# Side-chain swaps in a minibinder against a putative pentatricopeptide

The target is a putative pentatricopeptide from Pentapetalae, possibly a single domain of it: MCKEANFSGVETIFSEMSETGFIPDKYVYTSWIAGLCRQGNLVEAFRLKNKMVKEGISPDLFTYSSLIFGLASKGLMVEAQQVFDDMLKRGITPDRHVFGILIRGYYDEGNDVAILGLHDEMRKRGLVITGGKGDGEH

The starting design is an 81-residue minibinder: STRMERIVRGLSPNEQQQLLALVPALVGAVGRLGDPEKFREYAAIHDRAANASGEEFVKLMAELILKLPDFFREDHRKRNQ

The two are predicted to dock like this:
Amino acid sequence: MCKEANFSGVETIFSEMSETGFIPDKYVYTSWIAGLCRQGNLVEAFRLKNKMVKEGISPDLFTYSSLIFGLASKGLMVEAQQVFDDMLKRGITPDRHVFGILIRGYYDEGNDVAILGLHDEMRKRGLVITGGKGDGEH
Amino acid sequence: STRMERIVRGLSPNEQQQLLALVPALVGAVGRLGDPEKFREYAAIHDRAANASGEEFVKLMAELILKLPDFFREDHRKRNQ
Repeated sequence: MCKEANFSGVETIFSEMSETGFIPDKYVYTSWIAGLCRQGNLVEAFRLKNKMVKEGISPDLFTYSSLIFGLASKGLMVEAQQVFDDMLKRGITPDRHVFGILIRGYYDEGNDVAILGLHDEMRKRGLVITGGKGDGEH
Repeated sequence: STRMERIVRGLSPNEQQQLLALVPALVGAVGRLGDPEKFREYAAIHDRAANASGEEFVKLMAELILKLPDFFREDHRKRNQ
């Protein structure tokens, strides 16, 4: 049932590629998800993230950063926070870039409490460059 | 081939969006895996496709889709020692 819903023209193309022994690895999944996130196609980006997990390929920092970026860019900050929490739960260490994405999204919402919380978390993790005033807030 | 061209020609706008994310991801992965000659070849085809429309776009994208799996098959085999 679900496989038939995935028989789009793109899935046919992917299947044709797979017949030559092509097997997507982490680099292919990560880059593909990032591209979909930049296009705003979050439905497909999360479908691919779930597929890579089902295939035993662990999402990494770049995958999580891409998903968080896509969500935050659409103002979906609850969802972006949930993905960030999942990232932490799976033991993947956020960098300054991930924090910057979240801070920018919360700034656009006017959520100063969340921004202060993220700055405190960055300090605890040693990610603040110099005061953190201009680089992490936008 | 003609079959891949027919598939590409028939893509919906959403499917085209997905393809436009997939093919550059594969080309970028070629570069990250350290084959600069194949990266340059495939990137050039993609750049031509990005500036093309209609049948030229269809032919160039189909060409890339047919070329890329051979590279990844060889690299995957090496990685699965």

The target site is mostly helical. It offers nonpolar side chains (V10, I13, F14, M17, F22, V28, W32), glycines that leave the backbone exposed (G9, G21, G35), and polar residues such as E16, T20, R38 and Q39. The binder meets it with helices 1, 2 and 4 and the loop before helix 2, and every swap is made in the binder.

All structures and binding effects here are computed, not measured. Each variant is built from the running best, initially the starting design, and compared with it.

## L22W

Problem: With the L22W variant, does the binder become less sticky toward the target?

Solution: Yes, it is predicted to be less sticky. L22, in helix 2, packs against target W32, whereas the variant has no reliable placement. Tryptophan is also nonpolar, but its double ring may be too bulky here. The starting design stays.

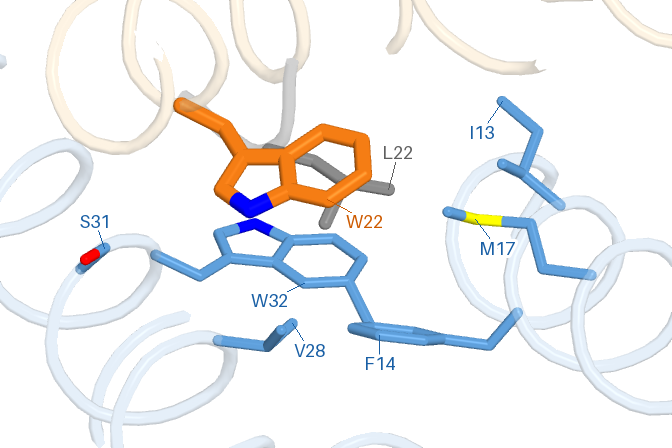
L22W near target F14, M17 and W32, with the old side chain gray, the new one orange and target residues blue. Each close-up shows one of several predicted models, with close polar atoms joined by dashes; only those that persist from model to model count as bonds in the text.

## A21G + R79F

Problem: What does A21G + R79F do to the strength of the complex?

Solution: It weakens the modelled complex and is dropped. A21 in helix 2 rests on target G35, while R79 in helix 4 has no steady contact. The variant's pose is uncertain. Glycine removes a packing methyl group and tends to loosen helices, but R79F may contribute too.

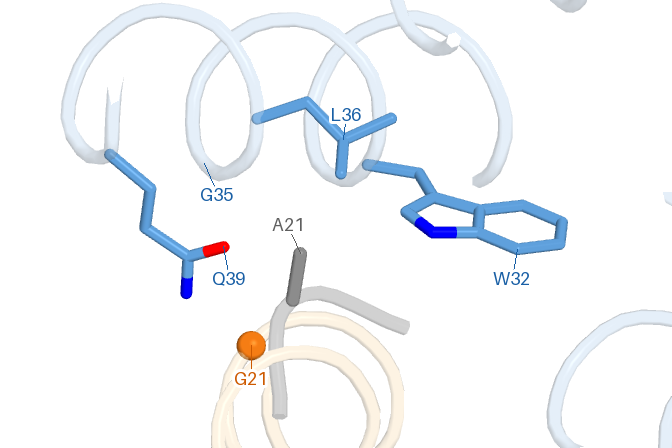
A21G with target W32, G35, L36 and Q39.

## M4H + F72M

Problem: Does M4H + F72M weaken or strengthen binding to the target?

Solution: It weakens predicted binding and is not kept. M4 in helix 1 lies against target I13, and F72 in helix 4 against target F22. No dependable arrangement emerges afterward. Either a more polar residue at 4 or the lost aromatic ring at 72 could be responsible.

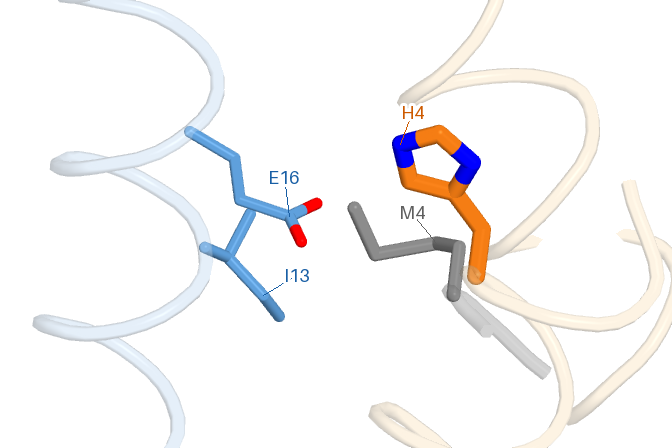
M4H with target I13 and E16.

## L11M

Problem: Is L11M tolerated without loss of affinity?

Solution: Yes, and predicted affinity even improves. Loop residue L11 touches target G9, and the longer, flexible methionine reaches target V10 as well. Binder R32, F72 and H76 gain contacts with target Y27, M17 and G21, respectively, while binder I7 loses target I13. The binder may be settling more snugly overall. L11M joins the running best.

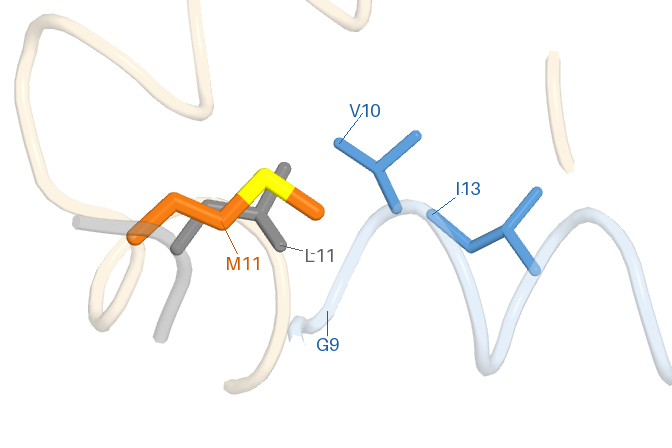
L11M with target G9, V10 and I13.

## Q17E + R73N

Problem: Does Q17E + R73N make this a weaker binder of the target?

Solution: Yes, a weaker one in the prediction, so both swaps are discarded. Q17 in helix 2 hydrogen-bonds through its backbone to target Q39, and R73 in helix 4 packs on target T20. The variant cannot be placed with confidence. Glutamate retains that backbone, so the added negative charge or the shorter reach at 73 may matter instead.

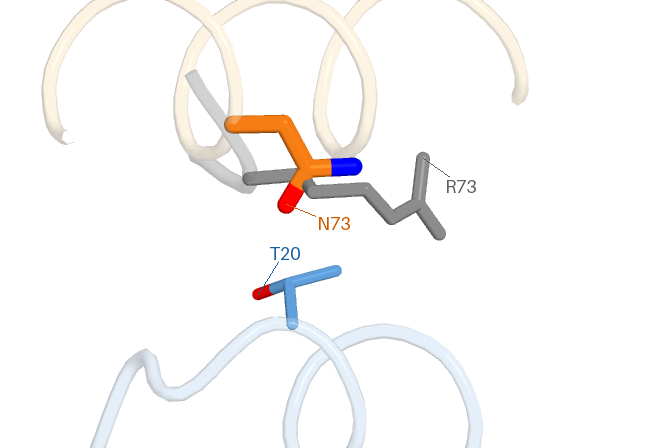
R73N with target T20, the variant laid onto the earlier design's pose.

## E15R

Problem: Does E15R leave binding unchanged?

Solution: No, predicted binding goes down sharply. E15 in helix 2 hydrogen-bonds to the backbone of target G9, and with arginine the pose becomes unreliable. A carboxylate can accept a bond from a backbone NH, which arginine's longer, positive side chain cannot do, and this may explain the drop. E15 stays.

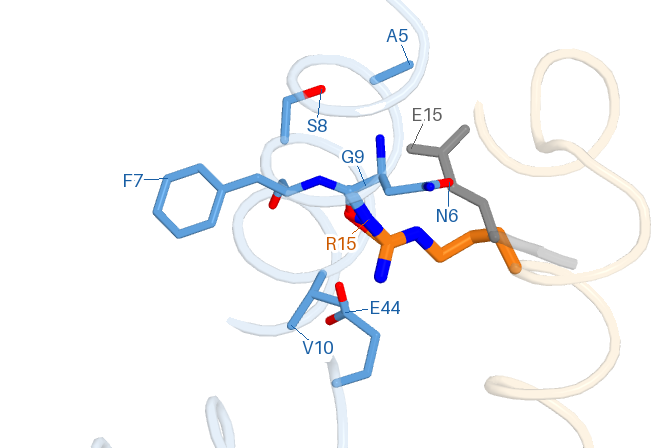
E15R with target S8, G9, V10 and E44.

## L22D + A25E

Problem: With L22D + A25E, does the binder become less sticky?

Solution: Yes, far less sticky by computation, and the pair is dropped. In the running best, L22 contacts target F14 and W32, and its helix 2 neighbor A25 sits against target V28, S31 and W32. No clear binding mode survives. Both swaps put acids on a largely nonpolar surface, where shedding water is probably costly.

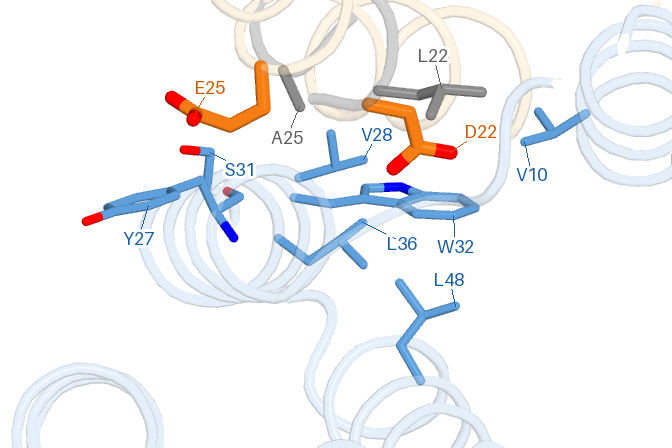
L22D + A25E with target V28, S31 and W32, the variant laid onto the earlier design's pose.

## E15S + A21S

Problem: What does E15S + A21S do to the strength of the complex?

Solution: It greatly weakens the predicted complex, leaving the pose in doubt. Serine may be too short to replace E15's bond to target G9, and it adds polarity where A21 packs on target G35 and L36. Their shares cannot be separated, and neither swap is kept.

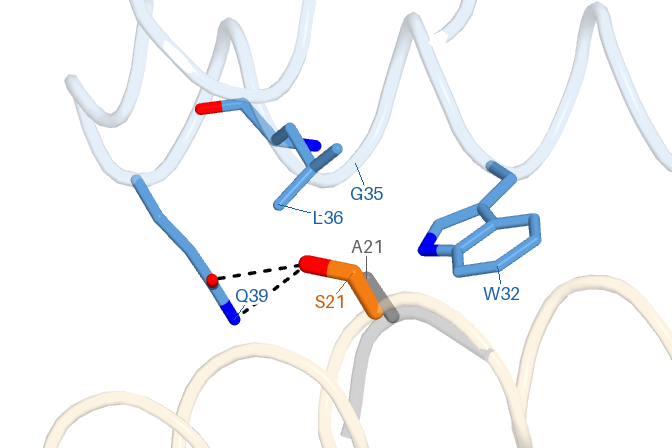
A21S with target W32, G35, L36 and Q39.

## L22I + D75E

Problem: Does L22I + D75E weaken or strengthen binding?

Solution: It weakens computed binding, with no trustworthy pose, and is set aside. Isoleucine matches leucine's size but branches closer to the backbone, perhaps fitting target F14 and W32 less well. D75 in helix 4 has no steady target contact, though an effect from D75E cannot be excluded.

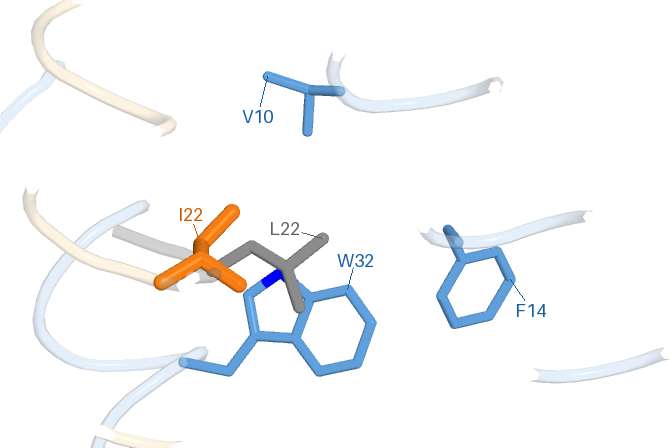
L22I with target V10, F14 and W32.

## A25E + H76T

Problem: Is A25E + H76T tolerated without loss of affinity?

Solution: No, much predicted affinity is lost, and the running best stands. A25 nestles against target V28, S31 and W32, and H76 in helix 4 covers target G21. The variant's placement is unresolved. A25E has now appeared in two large declines, which casts suspicion on it without isolating it.

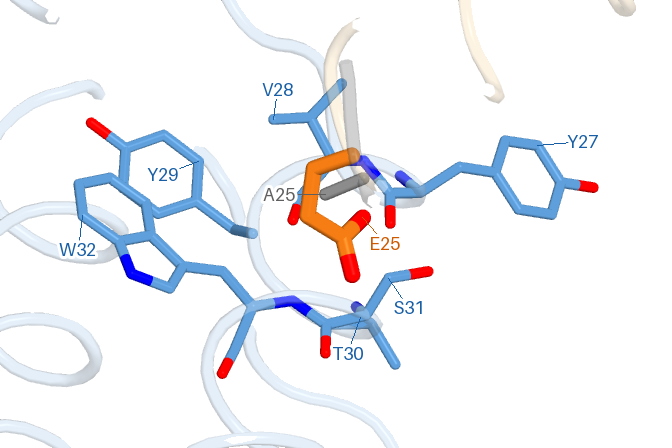
A25E with target V28, S31 and W32, the variant laid onto the earlier design's pose.

## E15Y + A25V

Problem: Does E15Y + A25V make this a weaker binder?

Solution: Yes, it is expected to be much weaker, and is not carried forward. The model finds no convincing pose. Tyrosine removes the carboxylate beside target G9, while branched valine may crowd target V28, S31 and W32. Either could account for the result.

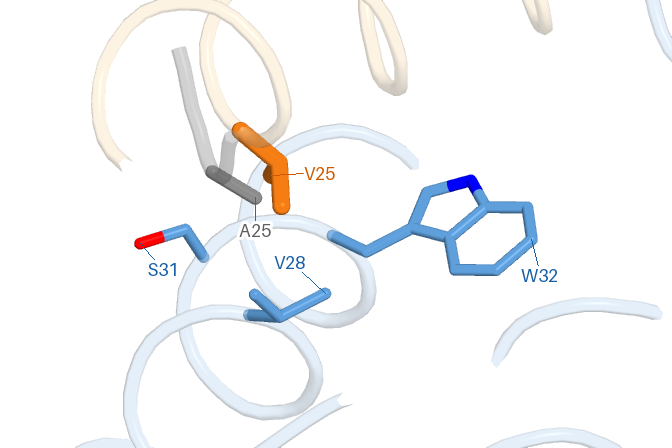
A25V with target V28, S31 and W32.

## H76F

Problem: Does H76F leave binding unchanged?

Solution: Yes, predicted binding is about the same. Phenylalanine lies on target G21 just as histidine does, suggesting that either flat ring serves. Binder E15 and Q18 pick up packing with target V10, and binder Q17 with target Q39, without evident benefit. The running best keeps H76.

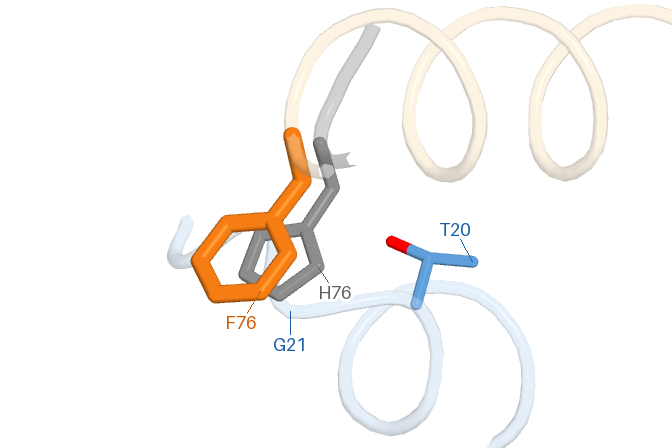
H76F with target T20 and G21.

## A25S

Problem: With A25S, does the binder become less sticky?

Solution: Yes, predicted stickiness falls steeply. Adding just a hydroxyl where A25 meets target V28, S31 and W32 leaves the binder without a reliable pose. Together with the glutamate and valine variants, this suggests a tight spot that needs something both small and nonpolar. A25 stays.

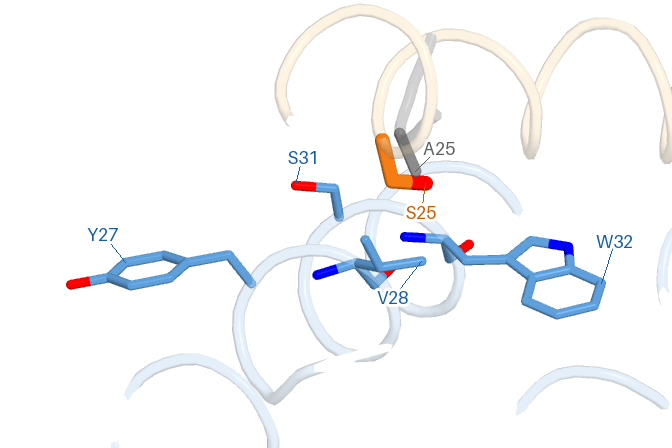
A25S with target Y27, V28, S31 and W32, the variant laid onto the earlier design's pose.

## P24K

Problem: What does P24K do to the strength of the complex?

Solution: It greatly strengthens the modelled complex. P24 in helix 2 has no steady target contact, and K24 lies near target R38, a like charge that should repel it. The contacts therefore do not explain the gain. Removing proline may steady the helix carrying A21, L22 and A25. P24K enters the running best.

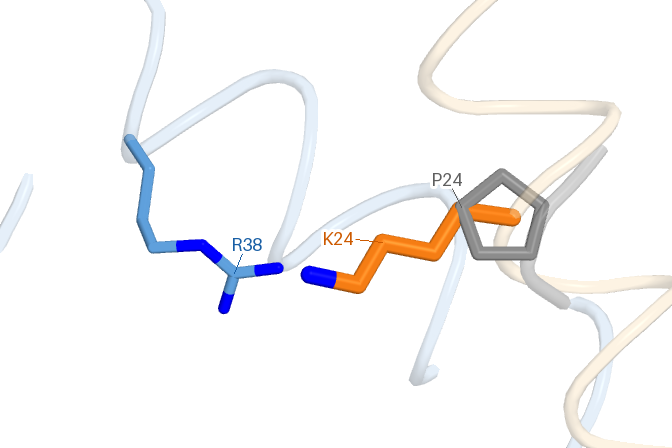
P24K with target R38.

## L26Y + P69Y

Problem: Does L26Y + P69Y weaken or strengthen binding?

Solution: It strengthens predicted binding. L26 in helix 2 touches target M17 and F22, and tyrosine adds target F14 and V28. P69 in helix 4 touches only target M17, whereas Y69 packs on target E16, M17 and T20 and hydrogen-bonds to E16. Binder L33 also gains target F22. Broader coverage may help, though neither swap can take the credit alone. Both join the running best.

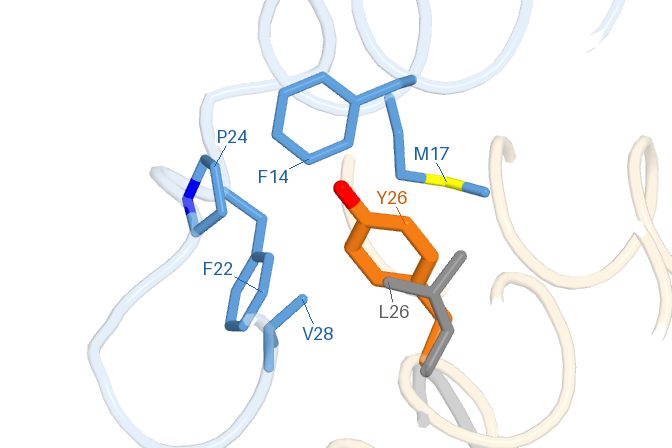
L26Y with target F14, M17, F22 and V28.

## E15I + A21L

Problem: Is E15I + A21L tolerated without loss of affinity?

Solution: No, the predicted loss is large, and both swaps are dropped. By now E15 only grazes target S8, G9 and V10, and I15 instead brushes target E4, N6 and V10. L21 loses alanine's contacts with target G35 and L36. Binder I7 gains target G9, but binder Q17 loses its bond to target Q39, and A25 leaves target S31 and W32. Leucine's bulk may push helix 2 away, although E15I could contribute.

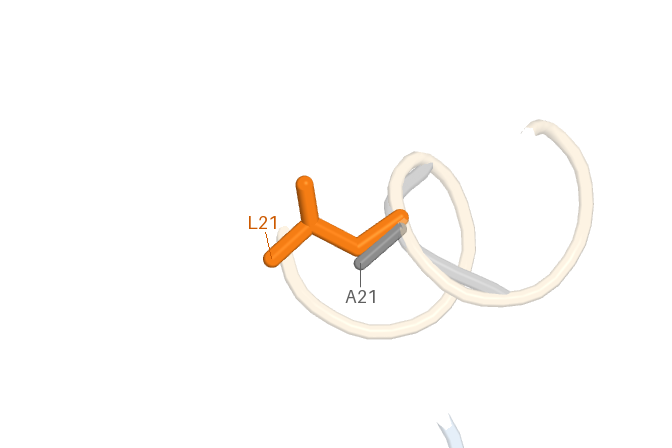
A21L, with the old binder laid onto the new pose and no target residue close enough to draw.

## L22V

Problem: Does L22V make this a weaker binder?

Solution: Yes, a much weaker one in the model. Leucine spans target F14 and W32, while the shorter valine reaches only W32. Binder L19 also loses target I13, and binder L33 loses target F22. With the tryptophan, aspartate and isoleucine variants also scoring lower, this spot seems to need leucine's particular size and shape. L22 stays.

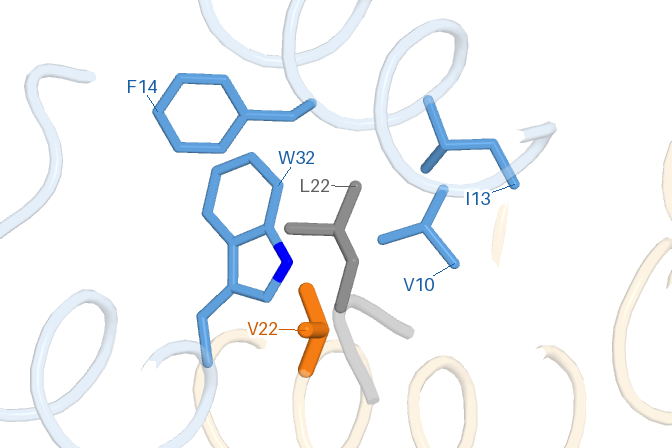
L22V with target V10, I13, F14 and W32.

## I7V + Y26L

Problem: Does I7V + Y26L leave binding unchanged?

Solution: No, predicted binding goes up. I7 in helix 1 skims target G9, T12 and I13, and valine skims only I13. Restoring L26 keeps target M17 and F22 but gives up F14 and V28. Binder L22 gains target V10, while binder L33 loses target F22. The contacts offer no clear explanation, and the swaps are not separated, but Y26's wider reach appears dispensable. Both are kept.

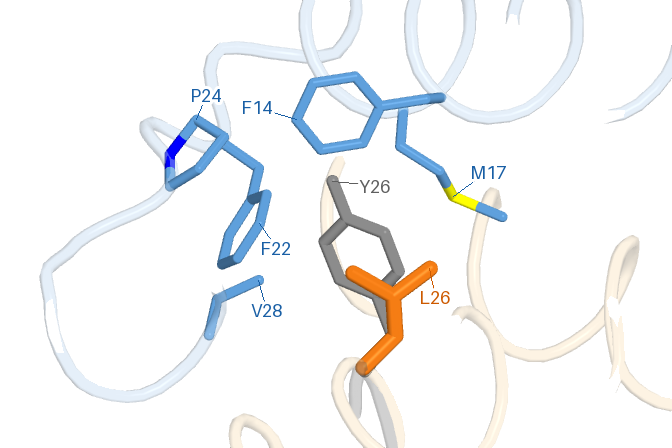
Y26L with target F14, M17, F22 and V28.

## The resulting design

The best design overall carries I7V + L11M + P24K + P69Y: STRMERVVRGMSPNEQQQLLALVKALVGAVGRLGDPEKFREYAAIHDRAANASGEEFVKLMAELILKLYDFFREDHRKRNQ

It is predicted to bind far better than the starting design, with a confidently modelled interface.

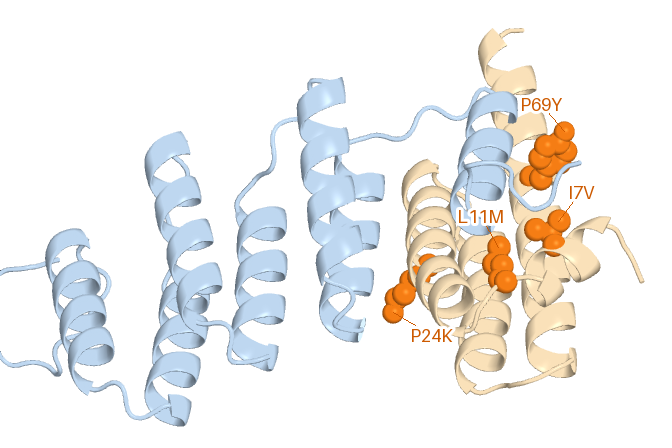
The whole final complex, with the target pale blue, the binder pale orange and side chains that differ from the start as orange spheres.

## What this target wants from a binder

The predictions favor a closely fitted, nonpolar face on binder helix 2. That means leucine at 22 against target V10, F14 and W32, and alanine at 25 against target V28, S31 and W32. Alanine also seems suited to 21, over target G35 and L36, though it is only ever swapped alongside another residue. Leucine suffices at 26, against target M17 and F22.

Around that core, the predictions favor methionine at binder position 11, lysine over proline at 24, and glutamate over arginine at 15. Binder M4 and I65 cover target I13, binder F72 covers target M17 and F22, and either histidine or phenylalanine at 76 can lie on target G21. Polar links join binder R3, N14 and the Q17 backbone to target E16, N41 and Q39, respectively. V7 and Y69 arrive in paired swaps and make no firm contacts in the final model, so their individual value is uncertain.

The predictions disfavor added bulk or polarity at binder positions 21 and 25, and larger, shorter, differently branched or charged replacements for L22. They also caution against judging by contacts alone, since extra ones can bring no gain and a large gain can come with no favorable new contact.